# Editing a minibinder against a DUF559 domain-containing protein

The target, a DUF559 domain-containing protein from Cellulomonadaceae: MPVLAPEQVWVQLAAELDVGRLVVLGDALTCRKHPISAGTLLHAAATALPPGTRGRRRLLAALAEIRPGTDSPMETRLRLLLTGAGLPDPLVNHPVHAPDGRFLALPDLSYPAQRVAVEYDGDVHRTDRRTWRRDIARRQALESHGWRVITCTADDVLRHPDRPVAWVRAALERPSRMQ

The starting binder: MAEGMSEEEKAAIYDLLREAIPDGSEEELKRALVRIVIYYLRVKGPEMSEEEVFRYLDRLSEDELRIADEILSEMSGEEARNLRRLFEEWKRRR

Here is the predicted structure of the unmutated complex.
Amino acid sequence: MPVLAPEQVWVQLAAELDVGRLVVLGDALTCRKHPISAGTLLHAAATALPPGTRGRRRLLAALAEIRPGTDSPMETRLRLLLTGAGLPDPLVNHPVHAPDGRFLALPDLSYPAQRVAVEYDGDVHRTDRRTWRRDIARRQALESHGWRVITCTADDVLRHPDRPVAWVRAALERPSRMQ
Amino acid sequence: MAEGMSEEEKAAIYDLLREAIPDGSEEELKRALVRIVIYYLRVKGPEMSEEEVFRYLDRLSEDELRIADEILSEMSGEEARNLRRLFEEWKRRR
């Protein structure tokens, strides 16, 4: 067992990390597959600090932006790029279904009212044909139901953050054709 | 038994930090880790003998010690003064 609880690590790092990085860490601690903390535990740890404690304000700001159930830190970074640019808050890992109820996809981020899906793809050079074909089929399933799929790479998110912002803004401003 | 954060615990925290700040420099990651080490010593140090604290400090790398010195110099309050005193005493004994 670790000597320090994960939420206490998160609290202490508020002295070193900005709000965005605290959100990324908080999402990682509450990730979908192997969470080691919970939103309620992070909240309790932050609110237990006396008012005026260094970093308390940052922790409370981060709590407002943490979304449990993410699959990678880059998904969180992409979301924060979009919201930090003034775009609407997307849904995180929200399933998309066809009108008949059939499951279509689970995009990293989505704007269902505008039928925009935004995904992070860390592997630009796939060698696995099964994975590649599945990704193509998923994109085609969404697009056949009027969705736009925006795919962002690590280079887009880390080095050229204006690209994802511009792509999503343009997609949200140009409504898809109605079914 | 010697207490303190094990090398395994430090490694686990470092891995978690790499996920949270993948664009962070090696220095930024190490500074964040040392902040956690100092917090541990503040919380547990009063329960430890001076020799136990000194043995823990002996295990830190030169980079970790340099960063700890910087962070301690920025802190105020009784806990910080006590830890700084122990750190300076440890340096004199080496």
């Amino acid at each position: 067992m670790p000597v320090l609880a994960p939420e206490q690590v998160w609290v202490q790092l508020a002295a070193e990390l900005d709000v965005g990085r605290l959100v990324v860490l908080g999402d990682a601690l509450t990730c979908r597959k192997h969470p080691i903390s919970a939103g309620t535990l992070l909240h309790a740890a932050a609110t237990a600090l006396p008012p005026g404690t260094r970093g308390r304000r940052r922790l409370l700001a981060a709590l407002a932006e943490i979304r449990p159930g993410t699959d990678s830190p880059m998904e969180t970074r992409l979301r924060l790029l979009l919201t930090g640019a003034g775009l609407p808050d997307p849904l995180v890992n929200h399933p998309v279904h066809a009108p008949d109820g059939r499951f279509l996809a689970l995009p990293d981020l989505s704007y269902p009212a505008q039928r925009v899906a935004v995904e992070y793809d860390g592997d630009v050079h796939r060698t696995d044909r099964r994975t590649w074909r599945r990704d193509i089929a998923r994109r085609q399933a969404l697009e056949s139901h009027g969705w736009r799929v925006i795919t962002c790479t690590a280079d887009d998110v880390l080095r050229h953050p204006d690209r994802p912002v511009a792509w999503v803004r343009a997609a949200l401003e140009r409504p898809s054709r109605m079914q | 038994m010697a207490e303190g954060m094990s090398e395994e615990e430090k490694a686990a925290i470092y891995d978690l930090l790499r996920e949270a700040i993948p664009d962070g420099s090696e220095e930024e990651l190490k500074r964040a880790l040392v902040r956690i080490v100092i917090y541990y010593l503040r919380v547990k140090g009063p329960e430890m003998s001076e020799e136990e604290v000194f043995r823990y400090l002996d295990r830190l790398s030169e980079d970790e010690l340099r960063i700890a010195d910087e962070i301690l110099s920025e802190m105020s309050g009784e806990e910080a003064r006590n830890l700084r005193r122990l750190f300076e005493e440890w340096k004199r004994r080496r």

All structures and binding changes here are computed predictions, not measurements.

## Glu19Tyr, Ala20Val, Lys44Tyr

Problem: The template, meaning the best design so far, rests Glu19 on target Pro73 and Ala20 on target Leu25; Lys44 has no steady contact. Should this candidate keep, gain or lose binding?

Solution: It is predicted to lose a great deal. No reliable complex emerges, so contacts cannot identify the cause.

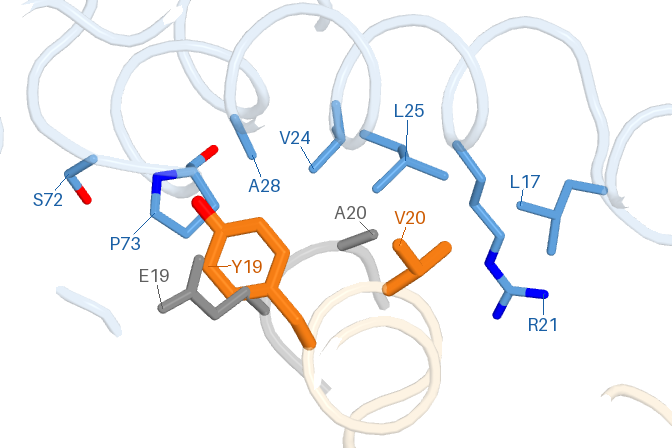
Ala20Val and Glu19Tyr near target Leu25 and Pro73, with old side chains gray, new ones orange and target residues blue. In every panel, a dashed line is a polar contact in that particular model; only those that persist from model to model count as bonds in the text.

## Ala20Ile, Glu28Ala, Tyr39Asp

Problem: Binder Ala20 touches target Leu25, Glu28 pairs with target Arg21, and Tyr39 lies against target Leu4 and Gln12. Does the binder become less sticky?

Solution: Yes, much less in the prediction, and its placement is uncertain. Removing a salt bridge and an aromatic contact together could explain this.

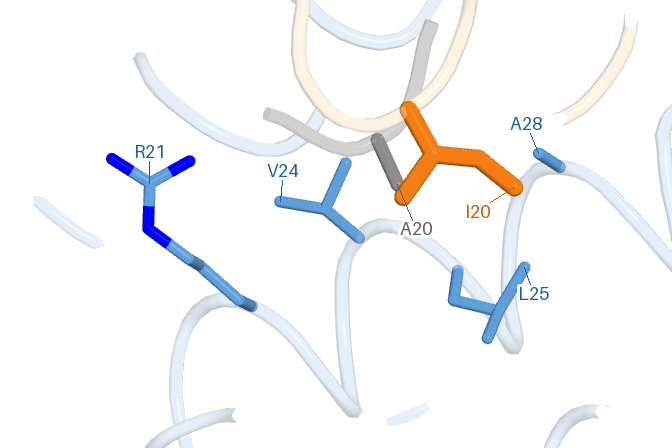
Ala20Ile with target Arg21, Val24, Leu25 and Ala28.

## Leu16His, Arg35Ile

Problem: Binder Leu16 contacts target Leu25 and Leu29. Binder Arg35 touches target Ala15 and forms a salt bridge with target Glu16, but lies near the like-charged target Arg54. Is this candidate worse than the template?

Solution: Yes, it is computed to be far worse, with no dependable binding mode. Histidine may suit the leucines poorly, and isoleucine cannot pair with glutamate.

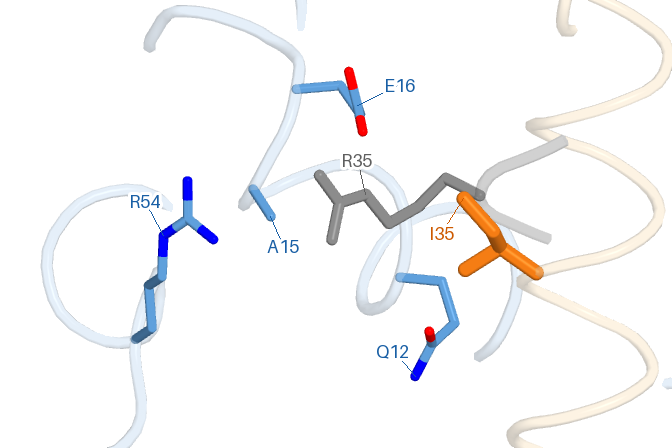
Arg35Ile with target Gln12, Ala15, Glu16 and Arg54.

## Glu19Tyr, Ala20Val

Problem: Binder Glu19 and Ala20 touch target Pro73 and Leu25, respectively. Do these two edits alone impair binding?

Solution: No, predicted binding improves, and this becomes the template. Tyr19 lies against target Pro73, while Val20 reaches target Val24 as well as Leu25. Both plausibly cover more nonpolar surface. The first candidate differs only by Lys44Tyr, which implicates that edit in its loss.

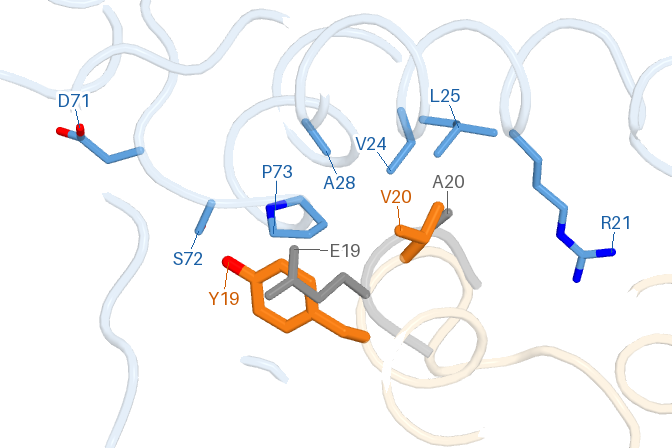
Ala20Val and Glu19Tyr with target Val24, Leu25 and Pro73.

## Ile21Asn, Ile36Val

Problem: Binder Ile21 leans on target Arg21, and Ile36 on target Val9 and Leu13. Does this candidate at least match the template?

Solution: No, its predicted binding falls far short. Asn21 adds a hydrogen bond to target Arg21, while Val36 loses target Val9. The new bond may not repay the loss of hydrophobic bulk.

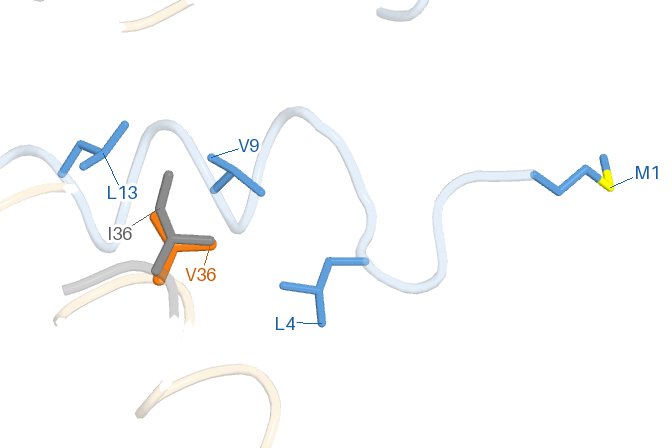
Ile36Val with target Leu4, Val9 and Leu13.

## Tyr19Lys, Glu28Gln, Val37Lys

Problem: Binder Tyr19 covers target Pro73, Glu28 pairs with target Arg21, and Val37 grazes target Met1. Is binding expected to hold, rise or fall?

Solution: It is expected to fall. The binder shifts, Lys19 only brushes the proline, Gln28 lacks the salt bridge, and Lys37 finds no lasting partner. Losing the ring or the charge pair could be responsible.

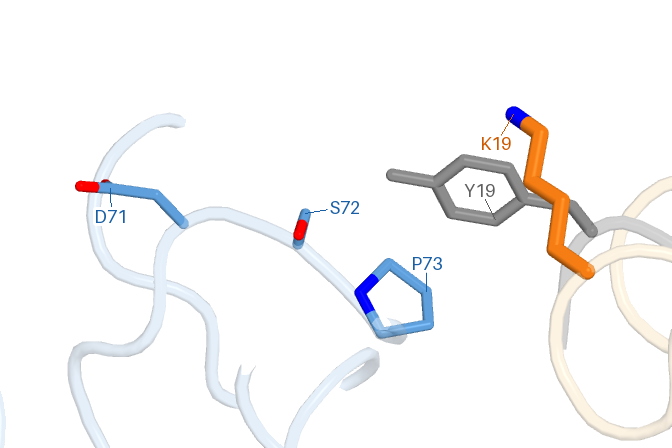
Tyr19Lys with target Asp71, Ser72 and Pro73.

## Gly24Tyr, Glu28Asp, Arg31Gln

Problem: Binder Gly24 skims target Arg21, while Glu28 and Arg31 form salt bridges with target Arg21 and Glu16, respectively. Does stickiness drop?

Solution: Yes, predicted stickiness drops sharply, and the model cannot place the binder reliably. Shortening one charged side chain and neutralizing another may disrupt both bridges; replacing glycine could also strain the loop.

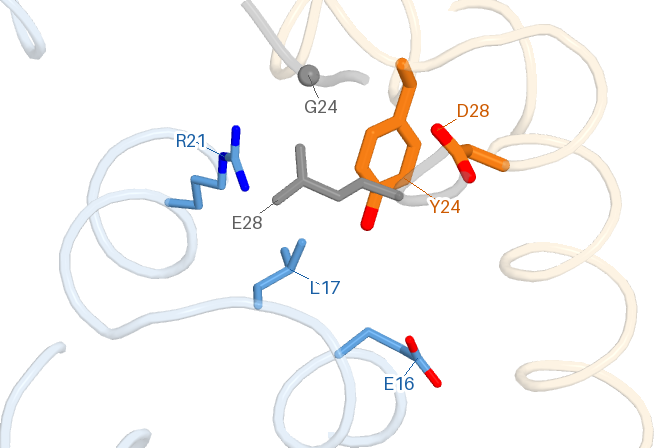
Gly24Tyr and Glu28Asp with target Glu16, Leu17 and Arg21.

## Leu16Tyr, Ile21Phe, Gly24Leu

Problem: In the template, Leu16 has no steady contact, Ile21 rests on target Arg21, and Gly24 hardly reaches it. Is this candidate a worse binder?

Solution: No, it is predicted to be far better and becomes the template. Phe21 spreads across target Leu17, Arg21, Val24 and Leu25. Tyr16 meets target Leu29, and Leu24 meets target Arg21. Broader hydrophobic packing probably outweighs the loss of binder Glu28's salt bridge, though the three edits cannot be credited separately.

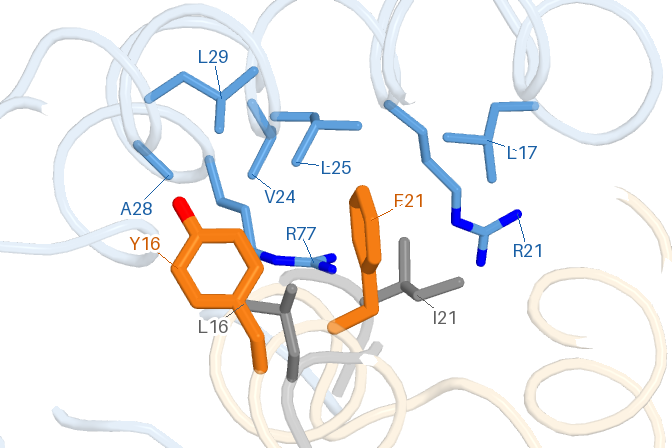
Ile21Phe and Leu16Tyr with target Leu17, Arg21, Val24, Leu25 and Leu29.

## Ile36Val, Asp63Glu

Problem: Binder Ile36 contacts target Val9 and Leu13, while Asp63 has no regular partner. Do these edits impair binding?

Solution: No, modelled binding is about the same, and the template stays. Val36 retains both contacts, and Glu63 adds none. Valine appears sufficient here, suggesting that Ile21Asn drove the earlier loss, although that was on another template.

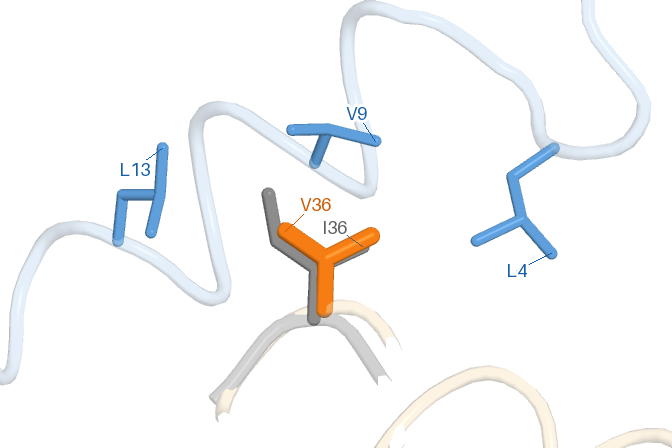
Ile36Val with target Leu4, Val9 and Leu13.

## Leu24Tyr, Arg31Lys, Arg42His

Problem: Binder Leu24 touches target Arg21, Arg31 pairs with target Glu16, and Arg42 brushes target Gln12. Is this candidate at least as good as the template?

Solution: No, it is predicted to bind far less well. Tyr24 touches target Leu17 and hydrogen-bonds to target Arg21, Lys31 keeps the salt bridge, and His42 has no stable contact. Binder Phe21 loses target Leu25, perhaps through crowding, but the contacts scarcely explain so large a drop.

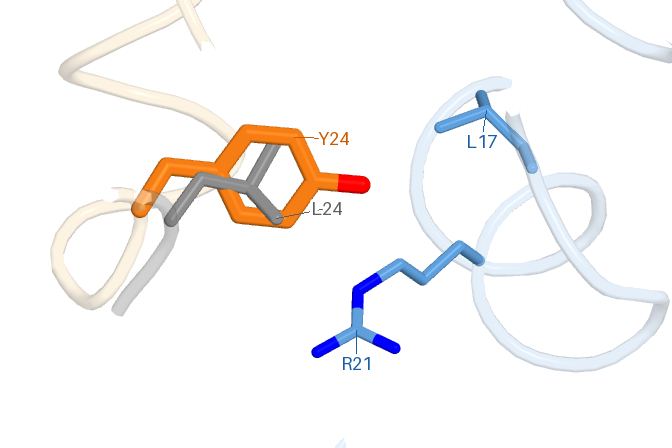
Leu24Tyr with target Leu17 and Arg21.

## Pro22Leu, Arg35Tyr, Tyr39Arg

Problem: Binder Pro22 touches target Leu158, and Arg35 pairs with target Glu16. Binder Tyr39 lies against target Leu4, Gln8 and Gln12, hydrogen-bonding to Gln8. Will binding be kept, gained or lost?

Solution: A large loss is predicted, with no trustworthy docked structure. Plausible causes include the missing salt bridge, a charge replacing the ring beside target Leu4, and a looser loop without proline.

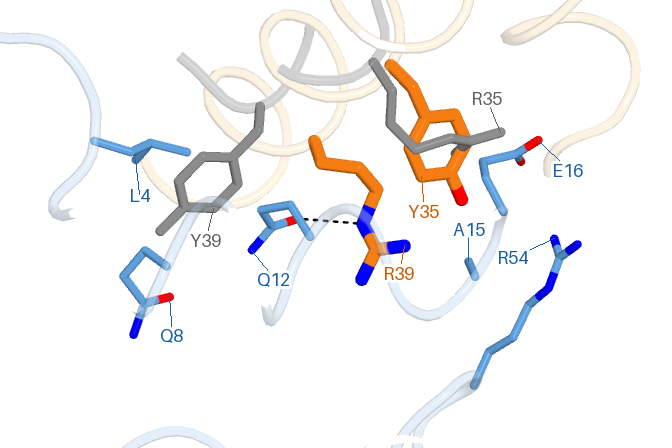
Arg35Tyr and Tyr39Arg with target Leu4, Gln8, Gln12 and Glu16.

## Tyr16Phe, Ile36Glu

Problem: Binder Tyr16 sits on target Leu29, and Ile36 on target Val9 and Leu13. Does the binder grow less sticky?

Solution: Yes, far less, according to the model. Phe16 touches target Leu25 and Leu29, but Glu36 loses target Leu13, and binder Asp23 no longer pairs with target Arg21. Placing a charge against nonpolar side chains is the likelier cause.

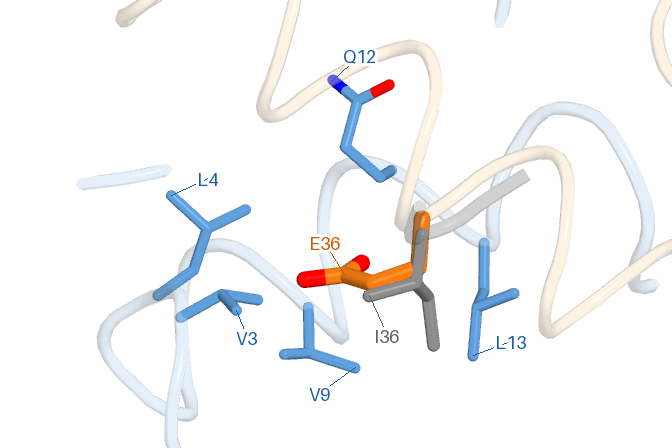
Ile36Glu with target Leu4, Val9 and Leu13.

## Ala32Leu, Ile36Val, Ala68Met

Problem: Binder Ala32 only grazes target Leu13 and Glu16, Ile36 contacts target Val9 and Leu13, and Ala68 has no steady partner. Is this candidate worse than the template?

Solution: No, it is computed to be better and takes over as the template. Leu32 nestles against target Leu13, Glu16 and Leu17, Val36 retains only target Val9, and Met68 gains no contact. Since Ile36Val seemed neutral on the same template, leucine filling spare room is the likeliest explanation.

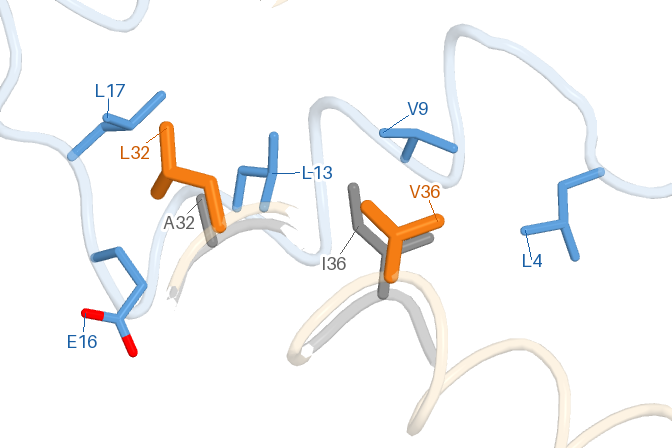
Ile36Val and Ala32Leu with target Val9, Leu13, Glu16 and Leu17.

## Val20Ser, Val37Lys, Pro46Gly

Problem: Binder Val20 touches target Val24, Leu25, Ala28 and Pro73, whereas Val37 and Pro46 make no consistent contact. Do these edits impair binding?

Solution: Yes, predicted binding suffers badly. Ser20 holds only target Leu25, and Lys37 and Gly46 find no partner. Small, polar serine probably underfills this hydrophobic site, though the other edits might unsettle the binder's helix.

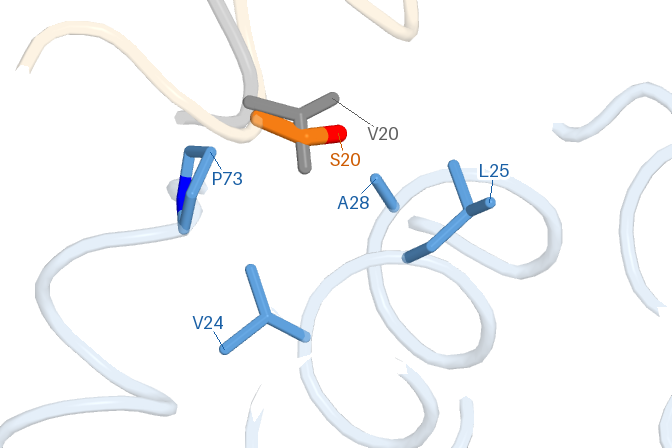
Val20Ser with target Val24, Leu25, Ala28 and Pro73.

## Lys10Val, Phe21Val, Leu32Ala

Problem: Binder Lys10 has no steady contact, Phe21 covers target Leu17, Arg21, Val24 and Leu25, and Leu32 meets target Leu13, Glu16 and Leu17. Does this candidate measure up to the template?

Solution: No, it falls far short in the prediction. Val21 keeps only target Arg21, Ala32 scarcely reaches the target, and Val10 adds no contact. Shrinking two large side chains likely leaves gaps.

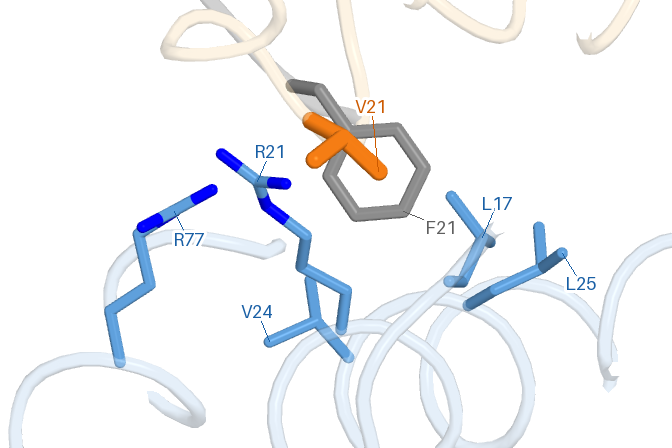
Phe21Val with target Leu17, Arg21, Val24 and Leu25.

## The resulting design

The best design comes from the Ala32Leu, Ile36Val, Ala68Met candidate and also carries Leu16Tyr, Glu19Tyr, Ala20Val, Ile21Phe and Gly24Leu. It is predicted to bind far better than the starting binder, through a confidently modelled interface.

Its sequence: MAEGMSEEEKAAIYDYLRYVFPDLSEEELKRLLVRVVIYYLRVKGPEMSEEEVFRYLDRLSEDELRIMDEILSEMSGEEARNLRRLFEEWKRRR

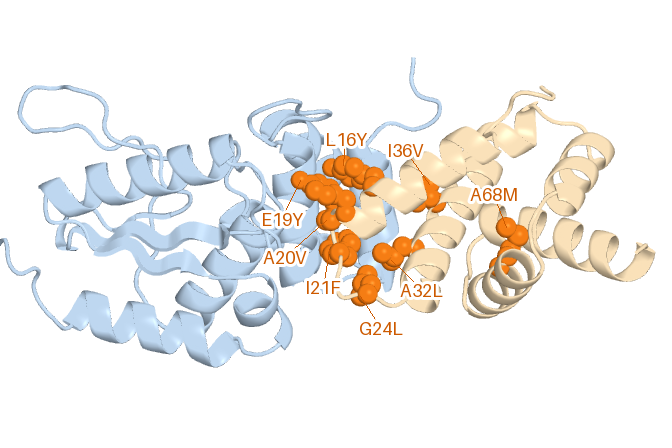
The final complex, with the target pale blue, the binder pale orange and side chains that differ from the start as orange spheres.

## What this target wants

The predictions favor broad hydrophobic packing. On the binder's first helix and the following loop, that means tyrosines at 16 and 19 against target Leu29 and Pro73, valine at 20, and phenylalanine at 21 over target Leu17, Val24 and Leu25. On the second helix, it means leucine at 32 against target Leu13 and Leu17, valine or isoleucine at 36 against target Val9, and tyrosines at 39 and 40 against target Leu4.

Complementary charges accompany this packing: binder Asp23 pairs with target Arg21 and Arg77, and binder Arg31 and Arg35 with target Glu16.

The predictions argue against small or polar replacements at binder positions 20 and 21, charges at 36 and 39, losing Arg35, and tyrosine at 24 or 44. Most of these edits came in combination, so their individual effects remain inferences.